Our target is NITLEN_40402, a UPF0235 protein from Nitrospiraceae, and the sequence we use may be just one domain of it.

Target sequence: MTHPIVQDTKGGAIITIQVQPKASKSECVGLHGDALKVRVAAPPIDGRANDALLAFLAAQLKVPPSTLAIQAGAVGRHKRVLCTTLHAAEVLARLGLTAAKGPVV

Starting antibody Fv: VH: EVQLVESGGSVVQPGRALRLSCAASGITLSDHEMYWVRQAPGKGLEWLGVIRSKDGKTYYADSVKGRFTISRDNSKNTLYLQMNSLRIEDTAVYYCAKRPDFFSDGENGKEVWGQGTTVTVSS VL: QSVLTQPRSVSGSPGQSVTISCTGTSSDVGGFNFVSWYQQHPGKAPKFMIYDDDERLSGVPDRFSGSKSGNTASLIISGLQAEDEADYYCSSDLVNYRMVFGGGTQLTVL

Predicted complex (target, then binder):
């Protein structure tokens, strides 16, 4: 079953991410299955990877870090990140995922 | 080798307080998400709460929020569960646990549970 | 208090397959949450088996598999063996690093 990578909810937009830690730099790699693959420059320690992911996303989305939270997957490699201040369309736009004007995610 | 050893379980009367300890060896507790879980006699597992790694923020199950407090002493590499206003239904084996983390390899990535410590609340 | 429903018991014969269900709501199993599975033998601490709905931890035999559809997660044990006789718990990740366990299922191997 495939979900959109970014979906609107009552509480904000949910972004589905597959995290790859131990990267030399943090970067958005692209779509990988039904998730956005993101490399994070963080030590291989669970809480550090989550913090690095949220800091990276806040910078990419140009939002305060306090508006992002781990919705699900705090200890797993797949994460659902809630952004409380943007709708899904704006998240996709700021991540550069709507450049083709397509509905494909 | 990573080990977690709980202690401090005892028989106490309702309304009393008790502090459980979880001594860790082979890991640095502040690097990991740490949980408390309990299991009443003949019953299932109940998650109680978590302390996050570096920032030490805590989150609790509704059943214990306001009565139980998780903390740690990094200099002693020890996790604590402070239990206040104990009730008969708090009778259980209490476990501390480090969850596996797929970002790590070797001993840091493995699931670890303590052996449990028994708390009995009775008059 | 558990919000995830599991059957109290299931049974099977060696070599057969059994399925253990874990049913919740769209706010704890369906939608955006991730389900994990634990095995607990009598007198022992639980063992973490599966995370992210269907990812086995290293060292877990591939005869254990997880899946999720709608508001129900499933643990499937194929090629059932005597040592699989144990209690099984599902759990779900909730917001703010919280989690909840299912009520547990006693598996008997006949």
């Amino acid at each position: 079953m495939t979900h959109p990578i970014v979906q609107d909810t009552k509480g904000g937009a949910i972004i589905t991410i597959q995290v790859q830690p131990k990267a030399s730099k943090s970067e958005c790699v692209g779509l990988h299955g039904d998730a956005l693959k993101v490399r994070v420059a963080a030590p291989p320690i669970d809480g550090r990877a989550n913090d690095a992911l949220l800091a990276f996303l806040a910078a990419q989305l140009k939002v305060p870090p306090s508006t992002l939270a781990i919705q699900a997957g705090a200890v797993g490699r797949h994460k659902r990140v809630l952004c409380t201040t943007l709708h899904a369309a704006e998240v996709l736009a700021r991540l550069g995922l709507t450049a083709a004007k397509g509905p494909v995610v | 080798e990573v080990q977690l050893v709980e202690s401090g379980g005892s028989v106490v009367q309702p309304g009393r307080a008790l502090r459980l300890s979880c001594a860790a060896s082979g890991i640095t507790l502040s690097d990991h998400e740490m949980y408390w879980v309990r299991q009443a006699p003949g019953k299932g597992l109940e998650w109680l709460g978590v302390i996050r790694s570096k920032d030490g923020k805590t989150y609790y199950a509704d059943s214990v929020k306001g009565r139980f407090t998780i903390s740690r002493d990094n200099s002693k590499n020890t996790l604590y569960l402070q239990m206040n206003s104990l009730r008969i239904e708090d009778t259980a084996v209490y476990y501390c646990a480090k969850r596996p983390d797929f970002f790590s390899d070797g001993e840091n990535g493995k699931e670890v549970w303590g052996q449990g410590t028994t708390v009995t609340v009775s008059s | 208090q558990s919000v995830l429903t599991q059957p109290r018991s299931v049974s099977g014969s060696p070599g057969q397959s059994v399925t253990i269900s874990c049913t919740g709501t769209s706010s704890d199993v369906g939608g955006f949450n991730f389900v994990s599975w634990y095995q607990q033998h009598p007198g022992k601490a639980p063992k973490f088996m599966i995370y992210d709905d269907d990812e086995r931890l290293s060292g877990v035999p591939d005869r254990f598999s997880g899946s999720k559809s709608g508001n129900t997660a499933s643990l499937i044990i194929s090629g059932l063996q005597a040592e699989d006789e144990a209690d099984y718990y599902c759990s779900s990740d909730l917001v703010n690093y919280r989690m909840v366990f299912g009520g547990g299922t006693q598996l008997t191997v006949l």

The site combines a loop and helix running from P44 to D51, a strand and loop from A69 to R80, and nearby residues such as I14, V19 and P21. Antibody residues always carry VH or VL and are numbered sequentially along each chain; bare residue names belong to the target. Every structure and binding change you'll hear about is computed, not measured.

At the outset, VH reaches the P44 to D51 stretch, with salt bridges to R48 and D51, while VL lies along Q71 to R80. This is our current lead.

Here's what VH F102K with VL D93T does to this binder: it sharply lowers predicted affinity. VH F102, in CDR-H3, only brushes V19, V75 and R77, and VL D93, in CDR-L3, grazes A72 to A74. The variant yields no reliable structure. A lysine near R77 could be repelled, but we can't separate the mutations.

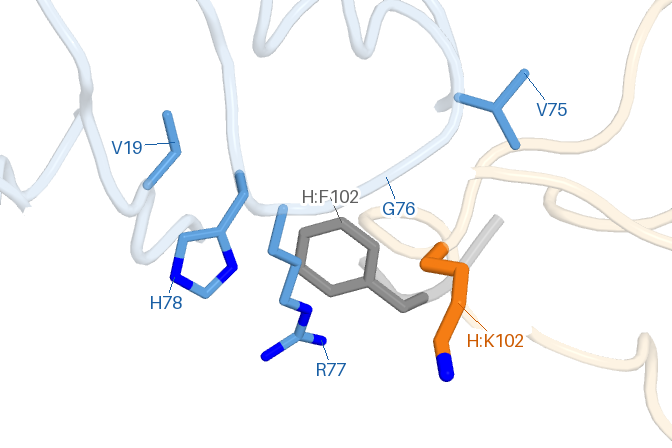
VH F102K beside V19, V75 and R77, with the old side chain gray, the new one orange and target residues blue. Throughout, dashed lines are the polar contacts of just the one model drawn; the text counts only contacts that most of the models share.

VL F34Y, in CDR-L1, likely favors complex formation. Both rings rest against A72, G73 and H78 to R80, so tyrosine keeps the packing and adds a hydroxyl that may suit these polar surroundings. Elsewhere, VH S104 and VH D105 gain hydrogen bonds to the backbone of G47 and P44, while VL F32 loses one to R80. We carry this mutation forward.

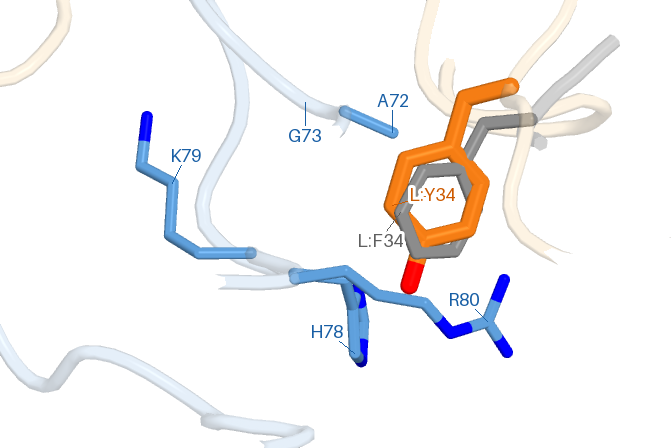
VL F34Y with A72, G73 and H78 to R80.

Following VH F103Y with VL F32S, predicted binding is reduced. The new CDR-H3 tyrosine covers V19, P21 and A49 just as phenylalanine does. In CDR-L1, however, serine retains only R80, giving up Q7, T9 and I14, and the VH R52 salt bridge to D51 also goes. Lost ring surface is a plausible cause, though either mutation could contribute.

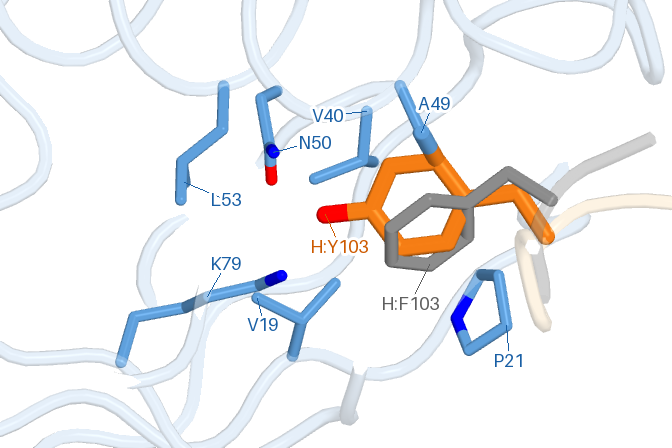
VH F103Y among V19, P21, A49 and K79.

Now we assess VL Y34Q, and the variant is predicted to bind less strongly than the current lead. Tyrosine spans A72, G73 and H78 to R80; glutamine reaches only H78. Polarity alone apparently can't replace a broad, flat ring.

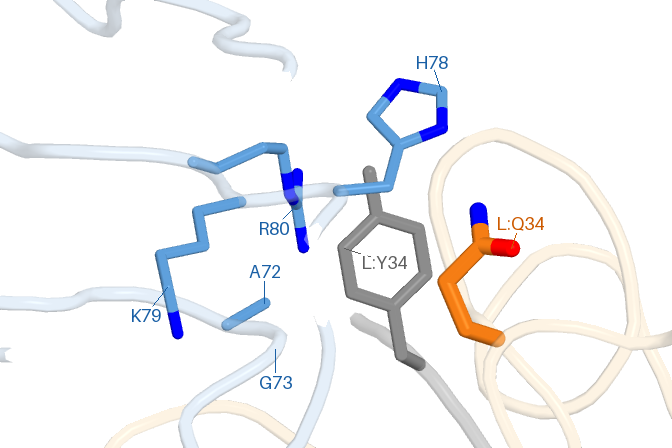
VL Y34Q with A72, G73 and H78 to R80.

The complex bearing VH R99Y/P100F, both in CDR-H3, is likely far tighter than with the current lead. Before, VH R99 lies against V75 and VH P100 hardly reaches it. Afterward, VH F100 takes over V75, and VH Y99 just skims D46. CDR-H1 also engages, with VH D31 and VH H32 hydrogen bonding to D46, although the bonds from VH S104 to G47 and VH D105 to P44 go. A phenyl ring is a natural partner for valine, but the credit belongs to the pair, which joins VL F34Y in the current lead.

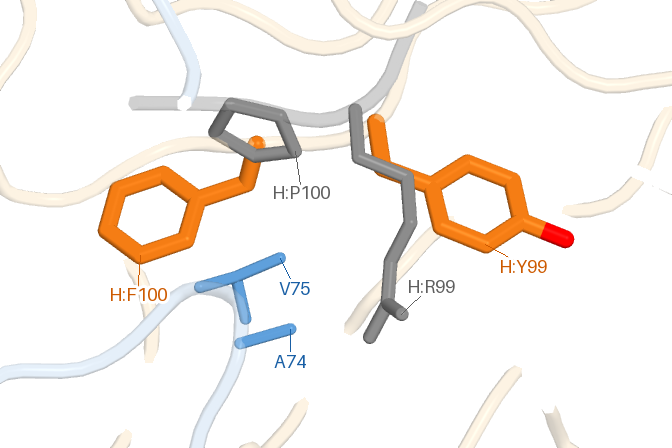
VH R99Y/P100F beside A74 and V75.

Relative to the current lead, VH F102L with VL G30E makes the modelled interaction weaker. VH F102 now sits against P21, G76 and R77 and shares a backbone hydrogen bond with V75. Leucine keeps only G76 and R77, and the VH D31 and VH H32 bonds to D46 disappear. VL position 30, in CDR-L1, makes no lasting contact either way.

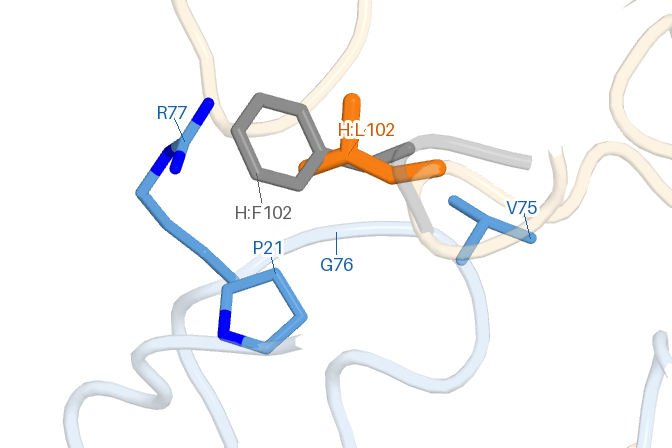
VH F102L near P21 and V75 to R77.

Here's what VH F102L/G106S does: it greatly lowers predicted affinity. Leucine again loses P21 and the V75 bond, and CDR-H1 loses hydrogen bonds to D46. VH G106 has no stable contact, and serine merely grazes D46. Perhaps CDR-H3 needs glycine's flexibility here, but this mutation isn't tested alone.

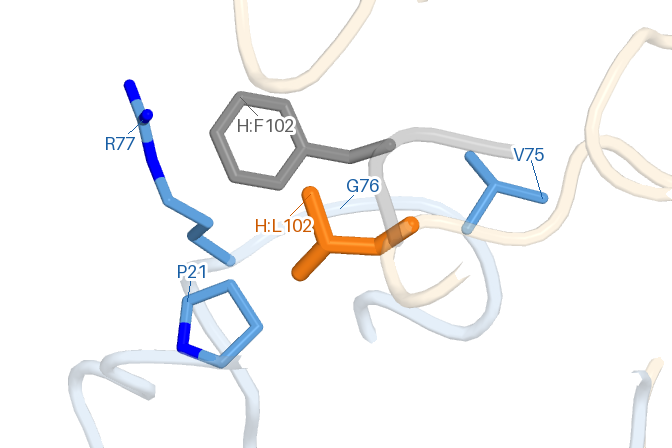
VH F102L with P21, V75, G76 and R77.

VH F102L/K110M likely disfavors complex formation, and strongly. It replaces the ring lying on P21, G76 and R77, along with a CDR-H3 lysine that has no persistent target contact. No dependable pose emerges, so we have no new contacts to explain the result.

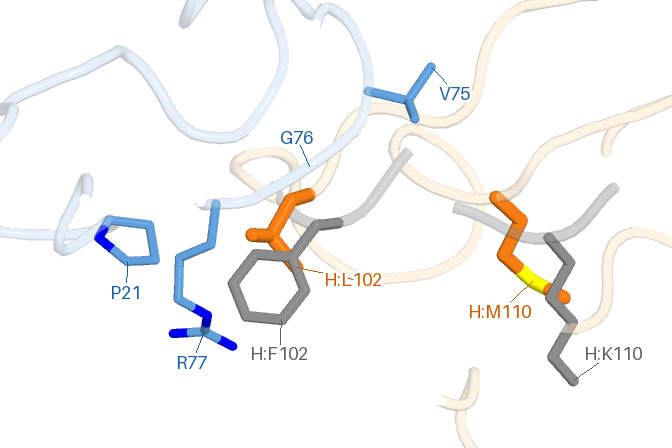
VH F102L/K110M, with target residues P21 and V75 to R77.

Following VH F102L alone, predicted binding is reduced. Leucine keeps G76, R77 and, this time, the backbone bond to V75. It still misses P21, and VH D31 and VH H32 lose their bonds to D46. Being hydrophobic seems insufficient; the ring's reach toward proline probably matters. The drop is milder than in the pairings with VH G106S or VH K110M, suggesting that each adds a cost.

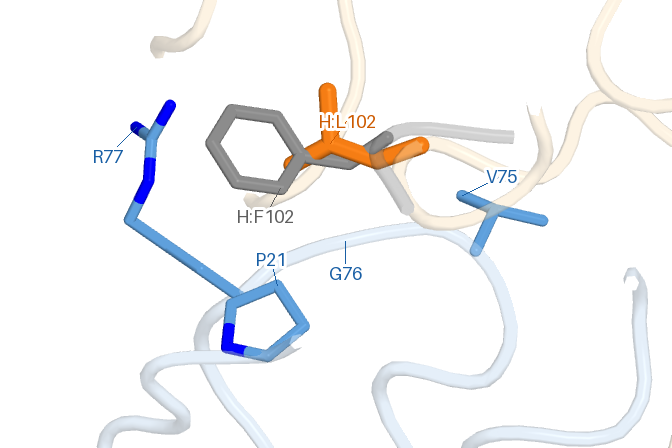
VH F102L beside P21 and V75 to R77.

When we assess VH F102G with VL F32Y, the variant is expected to bind less strongly than the current lead. Glycine gives up the ring's packing and makes only a backbone hydrogen bond to R77. Tyrosine retains T9, I14 and R80 but loses Q7. The binder shifts, bringing VH E33 near the like-charged D51. With all that moving, we can't assign the loss to one mutation.

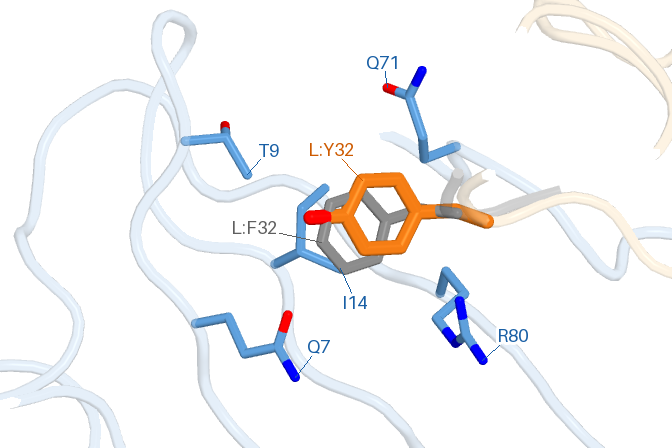
VL F32Y near Q7, T9, I14 and R80.

The complex bearing VH H32S/F102L is likely about as tight as with the current lead. In CDR-H1, histidine's packing and hydrogen bond with D46 give way to a glancing serine contact, and leucine again lacks P21. Meanwhile VH D105 regains its backbone bond to P44, and VL Y51 meets V75. Serine seems to offset the leucine penalty, so the histidine bond may be dispensable. We keep the current lead.

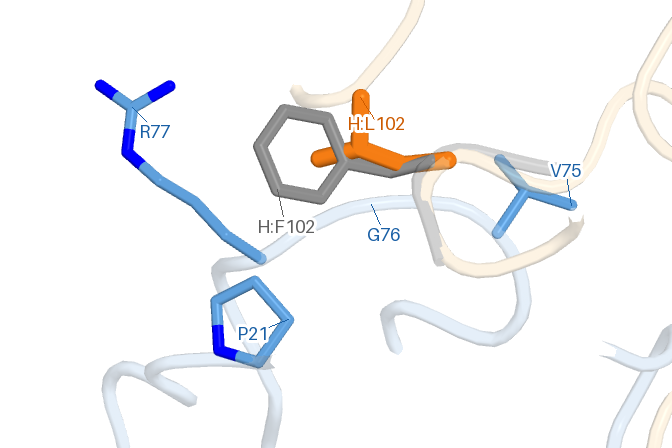
VH F102L against P21, V75, G76 and R77.

Relative to the current lead, VL G30E makes the predicted interaction weaker. Glycine has no regular partner, and glutamate only brushes T9 and Q71. VL N33 gains a hydrogen bond to R80, but VH D31 and VH E33 lose theirs to D46. The contacts at the mutation itself don't explain the loss.

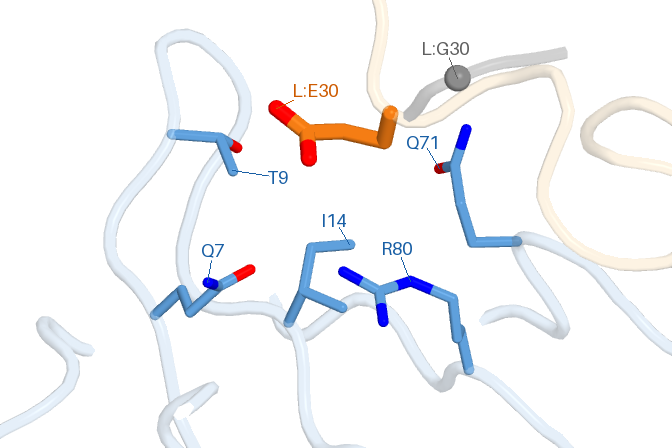
VL G30E near T9, Q71 and R80, with the old binder laid onto the new pose.

Here's what VH D31T does in CDR-H1: it lowers predicted affinity. Threonine still leans on I45, but the backbone hydrogen bond to D46 goes, as do those from VH H32 and VH E33. Since aspartate's bond uses its backbone, the side chain probably helps indirectly, by positioning the loop.

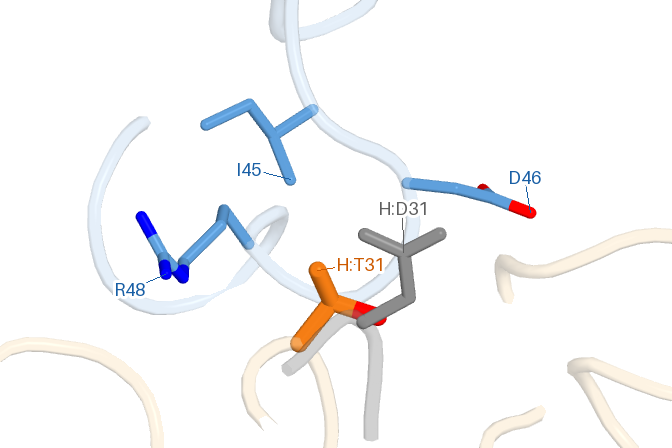
VH D31T beside I45, D46 and R48.

VH K110M by itself likely disfavors complex formation by a wide margin. Neither lysine nor methionine holds a target contact, yet VH D31 loses its bond to D46, and VH E33 comes away from D46 and G47. The lysine may support the shape of CDR-H3, though the contacts can't establish that.

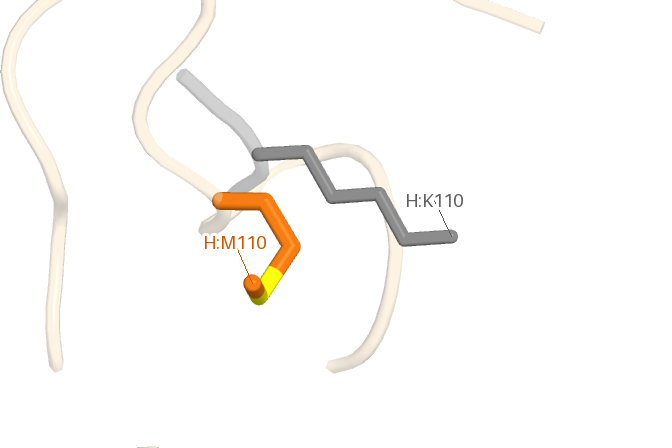
VH K110M, with no target residue close enough to be drawn.

Following VL F32N/Y34Q, predicted binding is greatly reduced. These CDR-L1 rings together cover Q7, T9, I14, A72, G73 and H78 to R80. With amides in their place, no credible complex is predicted. That fits a need for broad packing here, although VL Y34Q alone was tested in an earlier lead.

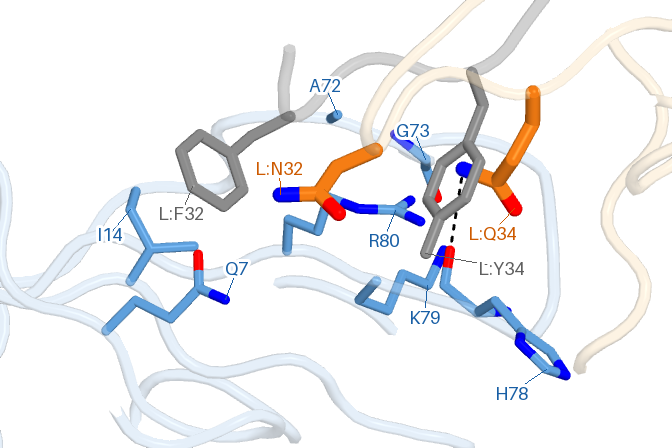
VL F32N/Y34Q with Q7, I14, A72, G73 and H78 to R80.

We assess VL N33F next, and it is predicted to bind less strongly than the current lead. This CDR-L1 asparagine lightly touches Q71, A72 and R80, while phenylalanine grazes only A72. VL D93 gains a hydrogen bond to A74, but VL N96 loses its backbone bond to I70. The extra ring apparently finds little to rest on.

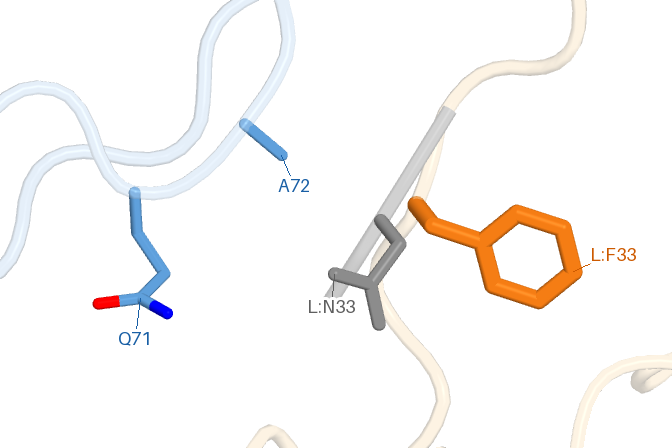
VL N33F beside Q71 and A72.

The complex bearing VL Y34M/D93Y is likely much looser than with the current lead. Methionine replaces the ring across A72, G73 and H78 to R80. Tyrosine replaces an aspartate that now contacts A72 and hydrogen bonds to the G73 backbone. The pose is too uncertain to read, so lost packing and crowding remain guesses.

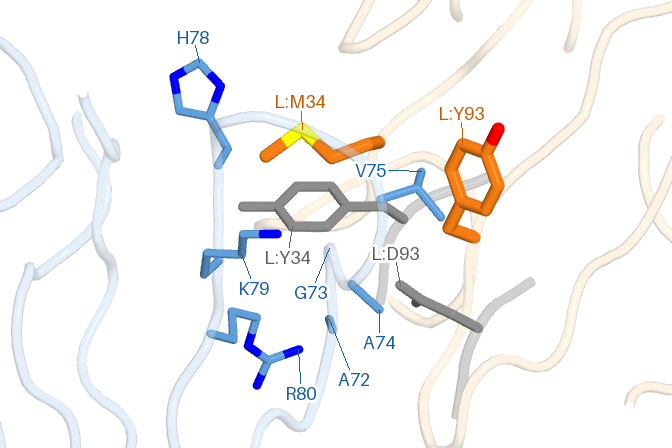
VL Y34M/D93Y along A72 to V75 and H78 to R80.

Relative to the current lead, VH F100L makes the modelled interaction far weaker. Leucine still touches V75, but the binder shifts, VH D31 leaves I45, and both it and VH H32 lose their bonds to D46. The ring may therefore set the binder's position as well as covering the valine.

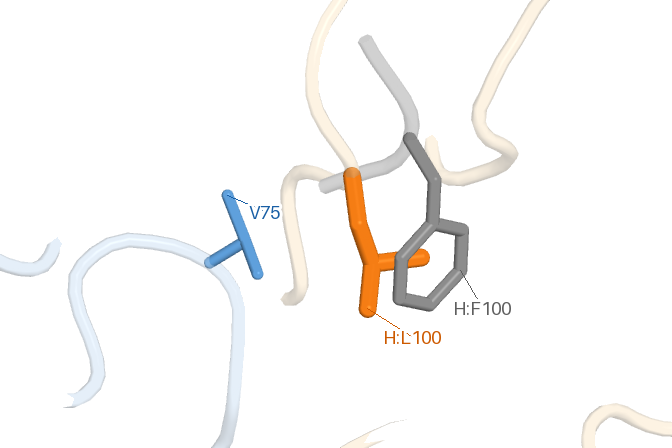
VH F100L beside V75.

The best design overall carries VL F34Y and VH R99Y/P100F. It is predicted to bind far better than the start, with moderate confidence in its interface.

Its sequence: VH: EVQLVESGGSVVQPGRALRLSCAASGITLSDHEMYWVRQAPGKGLEWLGVIRSKDGKTYYADSVKGRFTISRDNSKNTLYLQMNSLRIEDTAVYYCAKYFDFFSDGENGKEVWGQGTTVTVSS VL: QSVLTQPRSVSGSPGQSVTISCTGTSSDVGGFNYVSWYQQHPGKAPKFMIYDDDERLSGVPDRFSGSKSGNTASLIISGLQAEDEADYYCSSDLVNYRMVFGGGTQLTVL

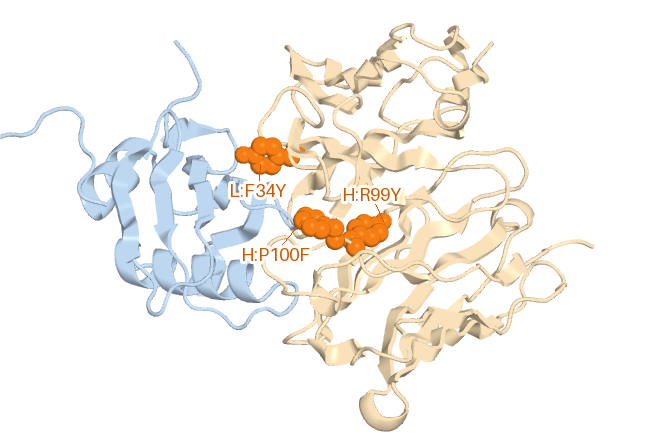
The whole complex, with the target pale blue, the binder pale orange and the side chains that differ from the start as orange spheres.

So what does this target want? The predictions favor aromatic rings at particular places: VH F100 on V75, introduced alongside VH Y99; VH F102 reaching P21, G76 and R77; and VL Y34 across A72, G73 and H78 to R80. VH F103, over V19, P21 and A49, and VL F32, over Q7, T9, I14 and R80, also carry the interface, though neither is mutated alone.

Around those rings, the favored design places polar partners. VH D31 and its CDR-H1 neighbors hold D46, VH R52 pairs with D51, VL E55 pairs with R77, and VL D52 and VL D93 bond to the backbone of the G73 to H78 loop.

The predictions argue against leucine at VH 100 or, by itself, at VH 102, and against glutamine at VL 34, threonine at VH 31, glutamate at VL 30 and phenylalanine at VL 33. They also favor keeping VH K110, and possibly VH G106, even though neither holds the target directly.